User: The target is a bacterial C_GCAxxG_C_C family protein, possibly a single domain.

Target sequence: MESKIREAVDKKISGKYNCAQAVACSYADVVQSDEDALYNAAAAFGAGMGCMEGTCGAIVGAGIVLGLKYKDKARAMKALKQVLLAFKQRNGCTICKQLKGLETKKVVRECNDCVADAAEFLENVLTAE

Starting minibinder: GLEEEELKEGVRNQLLELVIAYMGTGEFDFDKIFDFVYNMSEIKYLLKRLKMDEKEKRRFVKRNVKEIIRELKK

A model of the two together, with the target as the first chain:
Amino acid sequence: MESKIREAVDKKISGKYNCAQAVACSYADVVQSDEDALYNAAAAFGAGMGCMEGTCGAIVGAGIVLGLKYKDKARAMKALKQVLLAFKQRNGCTICKQLKGLETKKVVRECNDCVADAAEFLENVLTAE
Amino acid sequence: GLEEEELKEGVRNQLLELVIAYMGTGEFDFDKIFDFVYNMSEIKYLLKRLKMDEKEKRRFVKRNVKEIIRELKK
């Protein structure tokens, strides 16, 4: 599988895609799905589900990819858990407001880097199987 | 050019998302919303690519944030 990490980051940088859309849409070929369908499926998960309280959208986007790739709930959930735990181990948190430093005033991980991390961990899971 | 207009649209789209998210925390003060979005890395990254000086960048963002807040309060 050709790596899509740069493509996902470029989508996020363009401003046309949120974190979830950037990750999910970059794997349209991998899951044999229409990019517009992925764009809309992921849309609501940007910026911590529209209030920064939610899980990083890039991780949610990875979950959309895994669901469509495996078409098996148990397998997709197990795979996404690995992405989430790897992300947490690298960054210390997974919640949007913590990553952005909303309350602490100290950014933990920039959104573009979160997209890259989630895409990397997604690819690690996809290529291990 | 067309590239410049696409960059501006990217900024507007990112601002929309960030304003929605910040207001979703229960904070509606314009100055706080503006300071939050203006300092976000995704906004700074796009603004650096625009052919605007710092005064123009600040004004462009302020105008768009005000419009977004007005539309969201309808």

Where is the site?

Reply: It spans target helices and loops around Lys12 to Asn18, Ala47 to Met52, and Lys100 to Asn112. All structures and binding effects here are computed, not measured.

User: What do the binder changes Glu17Leu, Ile20Thr and Gly24Val do?

Reply: In binder helix 1, Glu17 hydrogen-bonds to target Asn18, while Ile20 and Gly24 graze target Gly50. Computed binding goes down. Leucine cannot make that bond, and binder Asn13 loses its bond to target Gly15, which may explain the drop.

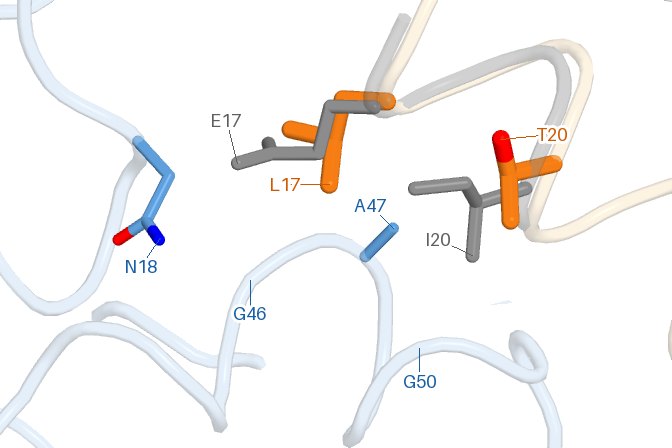
Glu17Leu and Ile20Thr near target Asn18 and Gly50, with old side chains gray, new ones orange and target residues blue. Here and below, any dashes link polar atoms that lie close in one sampled model; the description keeps to bonds found in a majority of the models.

User: And Glu17Gln, Ser41Gly and Leu46Met?

Reply: Besides Glu17, these replace helix 3 residues touching target Glu110 and Ser14. Computed binding is about level, so the start remains the running best. Gly41 bonds to Glu110 through its backbone, perhaps making serine dispensable.

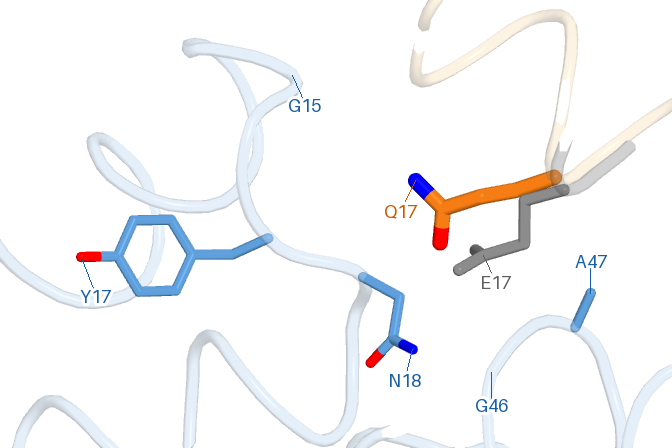
Glu17Gln near target Asn18 and Ala47.

User: What about Glu6Asp, Glu17Asp and Tyr45Gln?

Reply: Glu6 forms a salt bridge with target Lys16, Glu17 meets target Asn18, and Tyr45 rests against target Ile13. This mutant is predicted to improve binding and becomes the running best. Asp6 keeps the bridge, while Asp17 and Gln45 make little contact. Shorter side chains may let helix 1 settle, as binder Asn13 now packs against target Gly15 and Lys16, and binder Ala21 against target Met52.

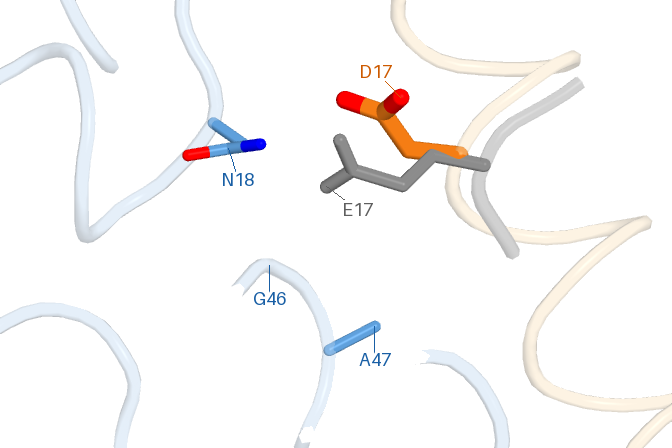
Glu17Asp beside target Asn18, Gly46 and Ala47.

User: How do Gln14Arg and Ala21Gln fare?

Reply: Gln14 hydrogen-bonds to target Lys12 and Gly15; Ala21 touches target Met52. Computed binding falls sharply, with no reliable complex. Arginine may repel Lys12, or glutamine may be too bulky.

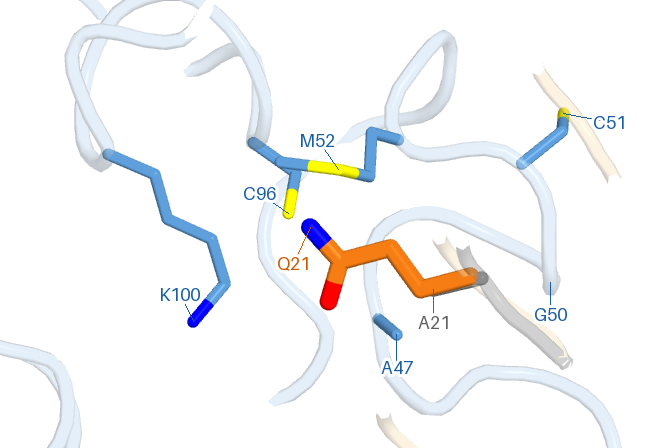
Ala21Gln, overlaid on the earlier pose, near target Gly50 and Met52.

User: Gly10Ser, Asn13Trp and Asp17Tyr?

Reply: Asn13 bonds to the backbone of target Gly15 and Lys16, a loop that Gly10 and Asp17 skim. The mutant is far less likely to bind, by the model. Its placement is uncertain; the rings may crowd that loop.

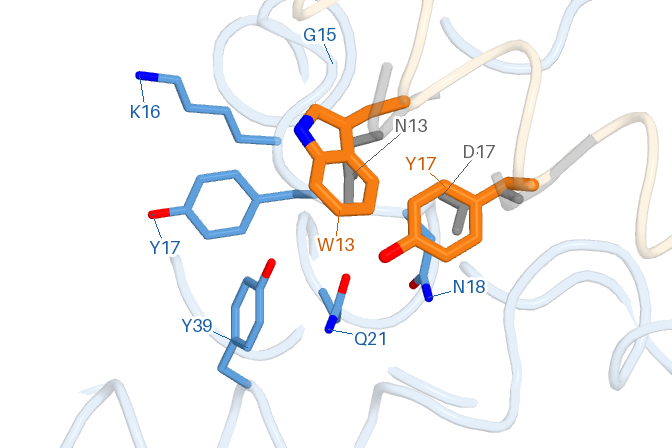
Asp17Tyr and Asn13Trp with target Gly15, Lys16 and Asn18.

User: What happens with Asn13Asp and Thr25Asn?

Reply: Asn13 holds that loop, and Thr25 lies against target Met52. Computed binding drops. Asn25 gains bonds to target Cys51 and Glu53, but Asp13 loses the loop bonds, plausibly because its side chain lacks a hydrogen-bond donor.

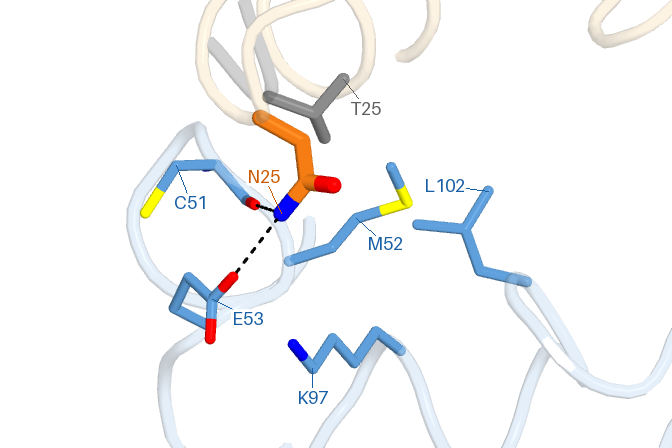
Thr25Asn beside target Cys51, Met52 and Glu53.

User: Ile20Val, Glu42Lys and Arg49Lys?

Reply: Ile20 contacts target Gly50, Glu42 pairs with target Lys100, and Arg49 brushes target Ile13. These changes are predicted to impair binding severely. No dependable complex emerges, possibly because Lys42 repels nearby target lysines.

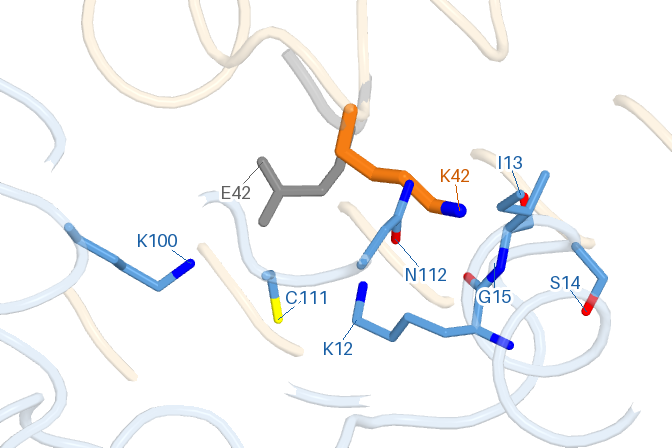
Glu42Lys, overlaid on the earlier pose, near target Lys12 and Lys100.

User: How about Asp17Tyr, Glu42Asp and Leu46Gln?

Reply: Glu42 bridges to target Lys100, while Asp17 and Leu46 lightly touch target Asn18 and Ile13, respectively. Computed binding goes down steeply. All three new residues make contacts, but losing that bridge and binder Asn13's hold on target Lys16 may outweigh them.

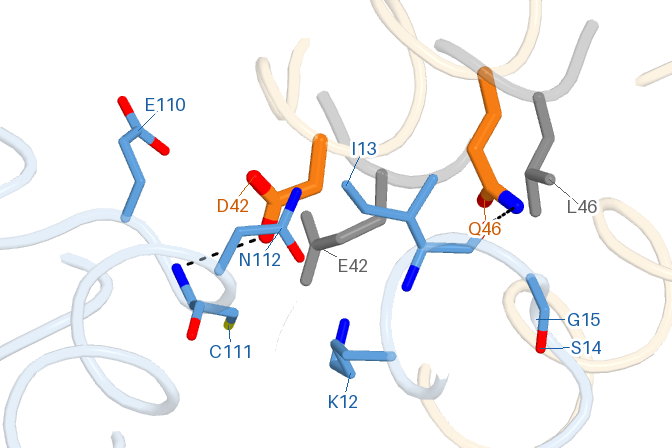
Glu42Asp and Leu46Gln near target Ile13 and Cys111.

User: And Glu42Asp with Ala21Val?

Reply: The outgoing residues meet target Lys100 and Met52. By the model, binding is much less likely. Asp42 keeps the bridge here, and Val21 touches more of the target's Met52 loop. Its bulk may shift helix 1, since binder Gln14 and Thr25 lose contacts.

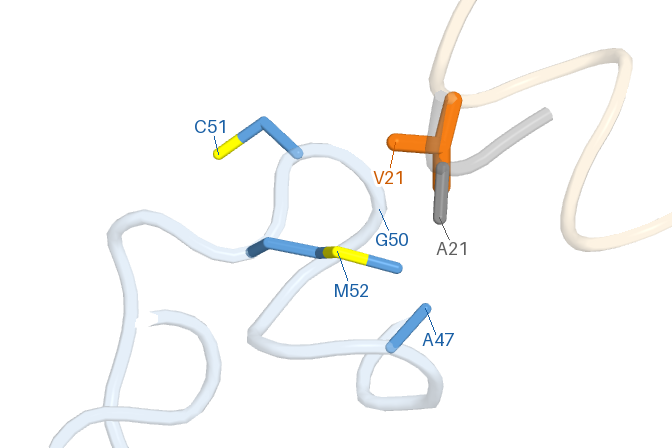
Ala21Val against target Gly50, Cys51 and Met52.

User: What do Phe36Leu and Glu42Val do?

Reply: Phe36, in helix 2, leans on target Met52; Glu42 pairs with target Lys100. Computed binding falls a long way. Neither replacement keeps a consistent contact, suggesting that reach and charge matter here.

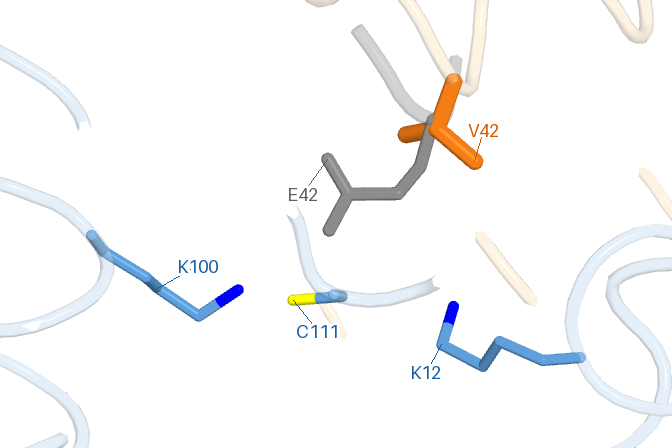
Glu42Val near target Lys12, Lys100 and Cys111.

User: Asn13Tyr, Ala21Lys and Thr25Leu?

Reply: Asn13 grips target Gly15 and Lys16, and the others touch target Met52. The combination is predicted to impair binding greatly. The binder has no convincing placement, perhaps because larger side chains overfill both patches.

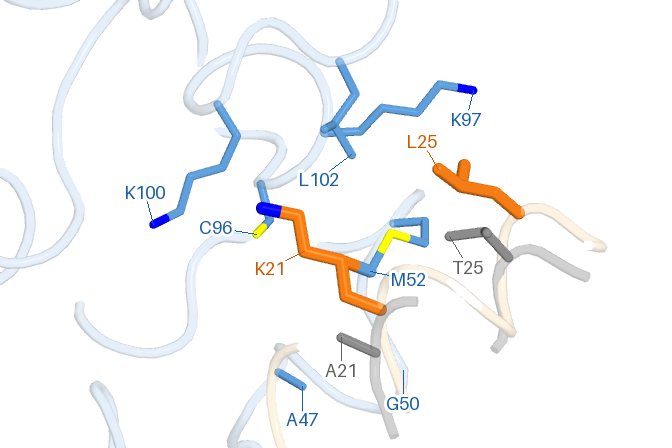
Ala21Lys and Thr25Leu with target Met52 and Leu102.

User: What about Gly10Ser with Asn13His?

Reply: Both original residues face target Gly15 and Lys16. Computed binding drops sharply. Ser10 bonds to target Ser14, but His13 lacks asparagine's backbone bonds and binder Asp6 loses its salt bridge, probably a poor trade.

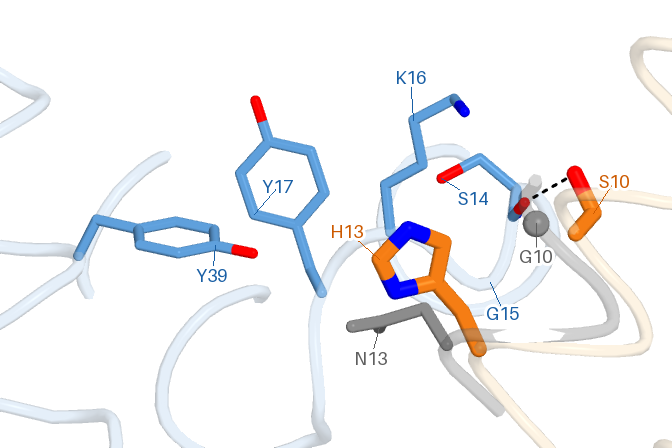
Asn13His and Gly10Ser beside target Ser14, Gly15 and Lys16.

User: Ile20Glu, Phe36Trp and Gln45Pro?

Reply: Ile20 and Phe36 rest on target Gly50 and Met52; Gln45 grazes target Asn112. The model makes this mutant far less likely to bind. Trp36 also reaches target Lys100, but bonds to target Lys16 disappear. Proline may additionally distort helix 3.

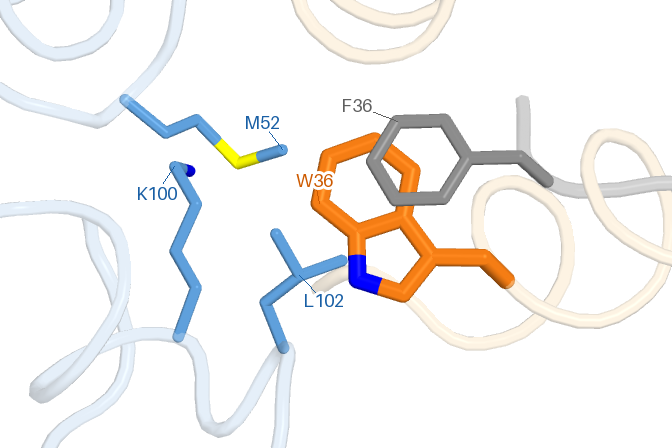
Phe36Trp near target Met52, Lys100 and Leu102.

User: How do Ile20Gln and Thr25Val fare?

Reply: Ile20 meets target Gly50, and Thr25 target Met52. Computed binding goes down heavily. Val25 adds contact with target Leu102, yet binder Asn13 loses much of its grip, a possible cause.

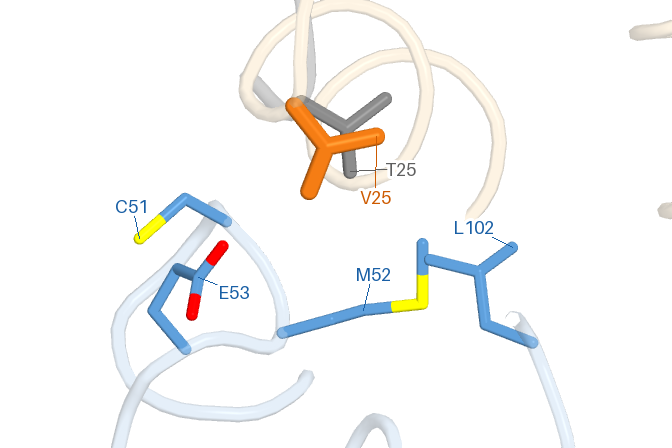
Thr25Val beside target Met52 and Leu102.

User: And Asn13Phe with Tyr22Thr?

Reply: Asn13 bonds to target Gly15 and Lys16, while Tyr22 covers target Leu102. The pair is predicted to impair binding. Phe13 touches Lys16 without hydrogen bonding, and Thr22 only skims target Met52; either loss could matter.

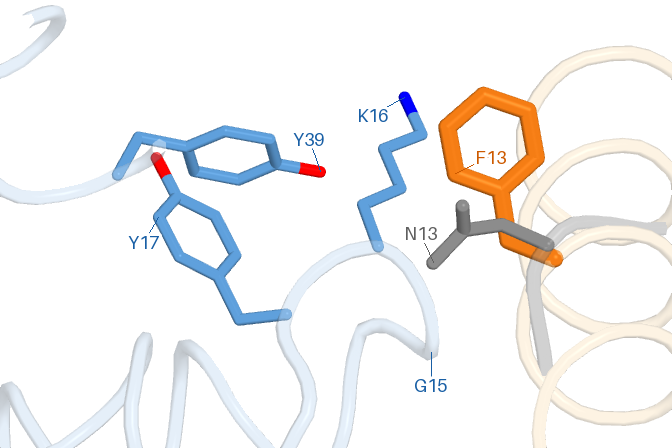
Asn13Phe near target Gly15 and Lys16.

User: Leu18Asp and Phe36Tyr?

Reply: Leu18, in helix 1, has no consistent target contact; Phe36 touches target Met52. Computed binding goes up, making this the running best. Tyr36 keeps that contact and Asp18 gains none. Binder Thr25 and Leu46 now pack against target Leu102 and Gly15, while binder Glu42 trades target Lys100 for Lys12. A snugger fit is possible, but the contacts do not reveal which change helps.

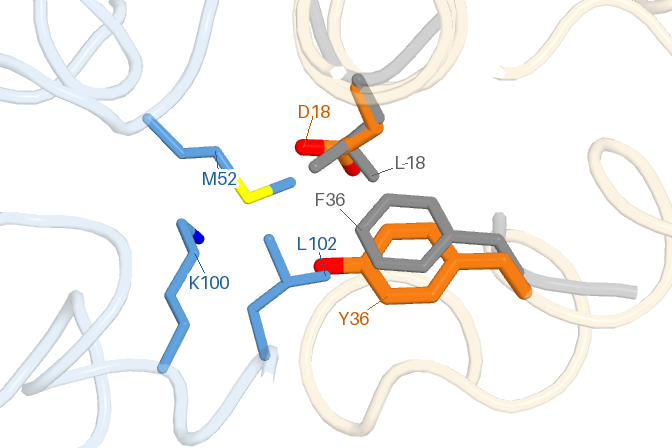
Phe36Tyr and Leu18Asp with target Met52, Lys100 and Leu102.

User: What happens with Asp6Glu and Leu46Lys?

Reply: Asp6 pairs with target Lys16, and Leu46 sits against target Gly15. Binding becomes much less likely, by the model. Lys46 bonds to target Ile13's backbone, but the salt bridge and binder Asn13's hydrogen bonds vanish, probably loosening the hold on the loop.

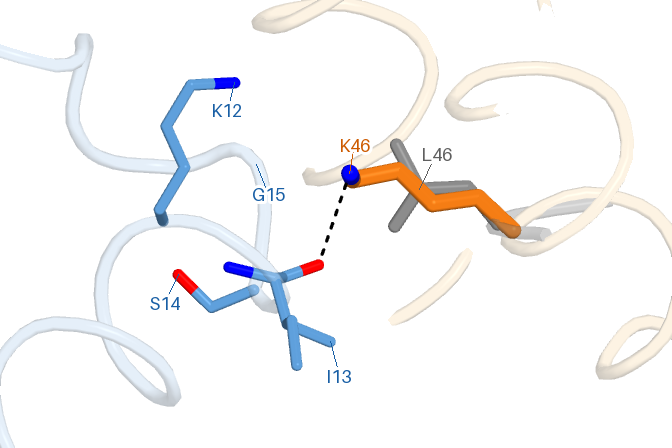
Leu46Lys beside target Ile13 and Gly15.

User: Ala21Leu, Tyr22Arg and Glu42Asp?

Reply: The current residues contact target Met52, Leu102 and Lys12, respectively. Computed binding plunges, leaving no trustworthy complex. Leucine may crowd the interface, and arginine may suit the nonpolar patch poorly.

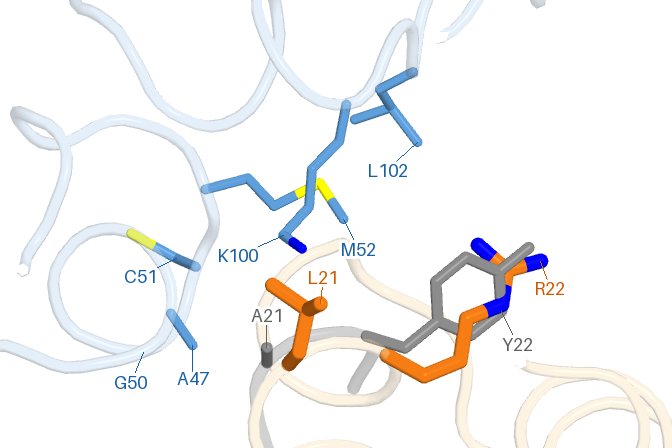
Ala21Leu and Tyr22Arg with target Met52 and Leu102.

User: How about Ala21Ser and Glu42Gln?

Reply: Ala21 touches target Met52; Glu42 bridges to target Lys12. These changes are predicted to impair binding. Ser21 retains its contact and Gln42 hydrogen-bonds to Lys12, so the cost may lie in burying a hydroxyl or removing the charge.

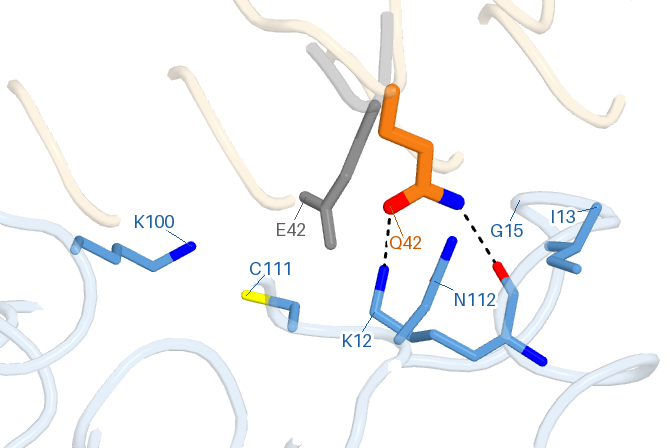
Glu42Gln near target Lys12 and Cys111.

User: Which design is best overall, and what does this target want?

Reply: It carries Glu6Asp, Glu17Asp, Leu18Asp, Phe36Tyr and Tyr45Gln, and is predicted to bind far better than the start.

Final sequence: GLEEEDLKEGVRNQLLDDVIAYMGTGEFDFDKIFDYVYNMSEIKQLLKRLKMDEKEKRRFVKRNVKEIIRELKK

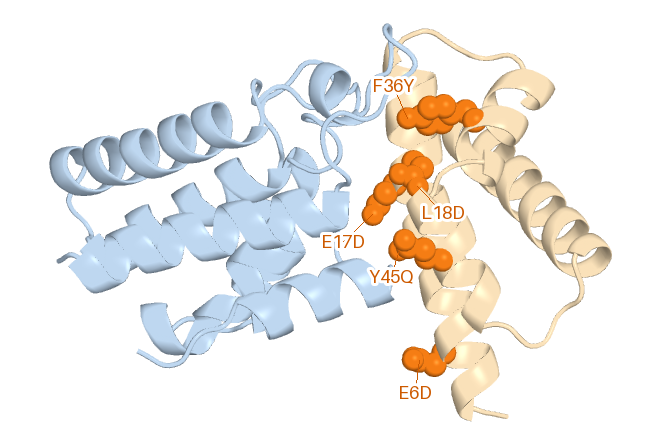
The final complex, with the target pale blue, the binder pale orange and changed side chains as orange spheres.

The predictions favor a polar grip on target Lys12 to Lys16, with hydrogen-bonding amides at binder Asn13 and Gln14, salt-bridging acids at Asp6 and Glu42, and nonpolar Leu46 alongside. Against target Met52 and Leu102, they favor the binder's small Ala21, compact Thr25 and aromatic rings at positions 22 and 36. A short aspartate suits binder position 17.

They disfavor mutants that replace binder Asn13, Ile20 or Glu42, or enlarge Ala21, even when new contacts appear. Because every mutant combines changes, these preferences for single positions remain inferences.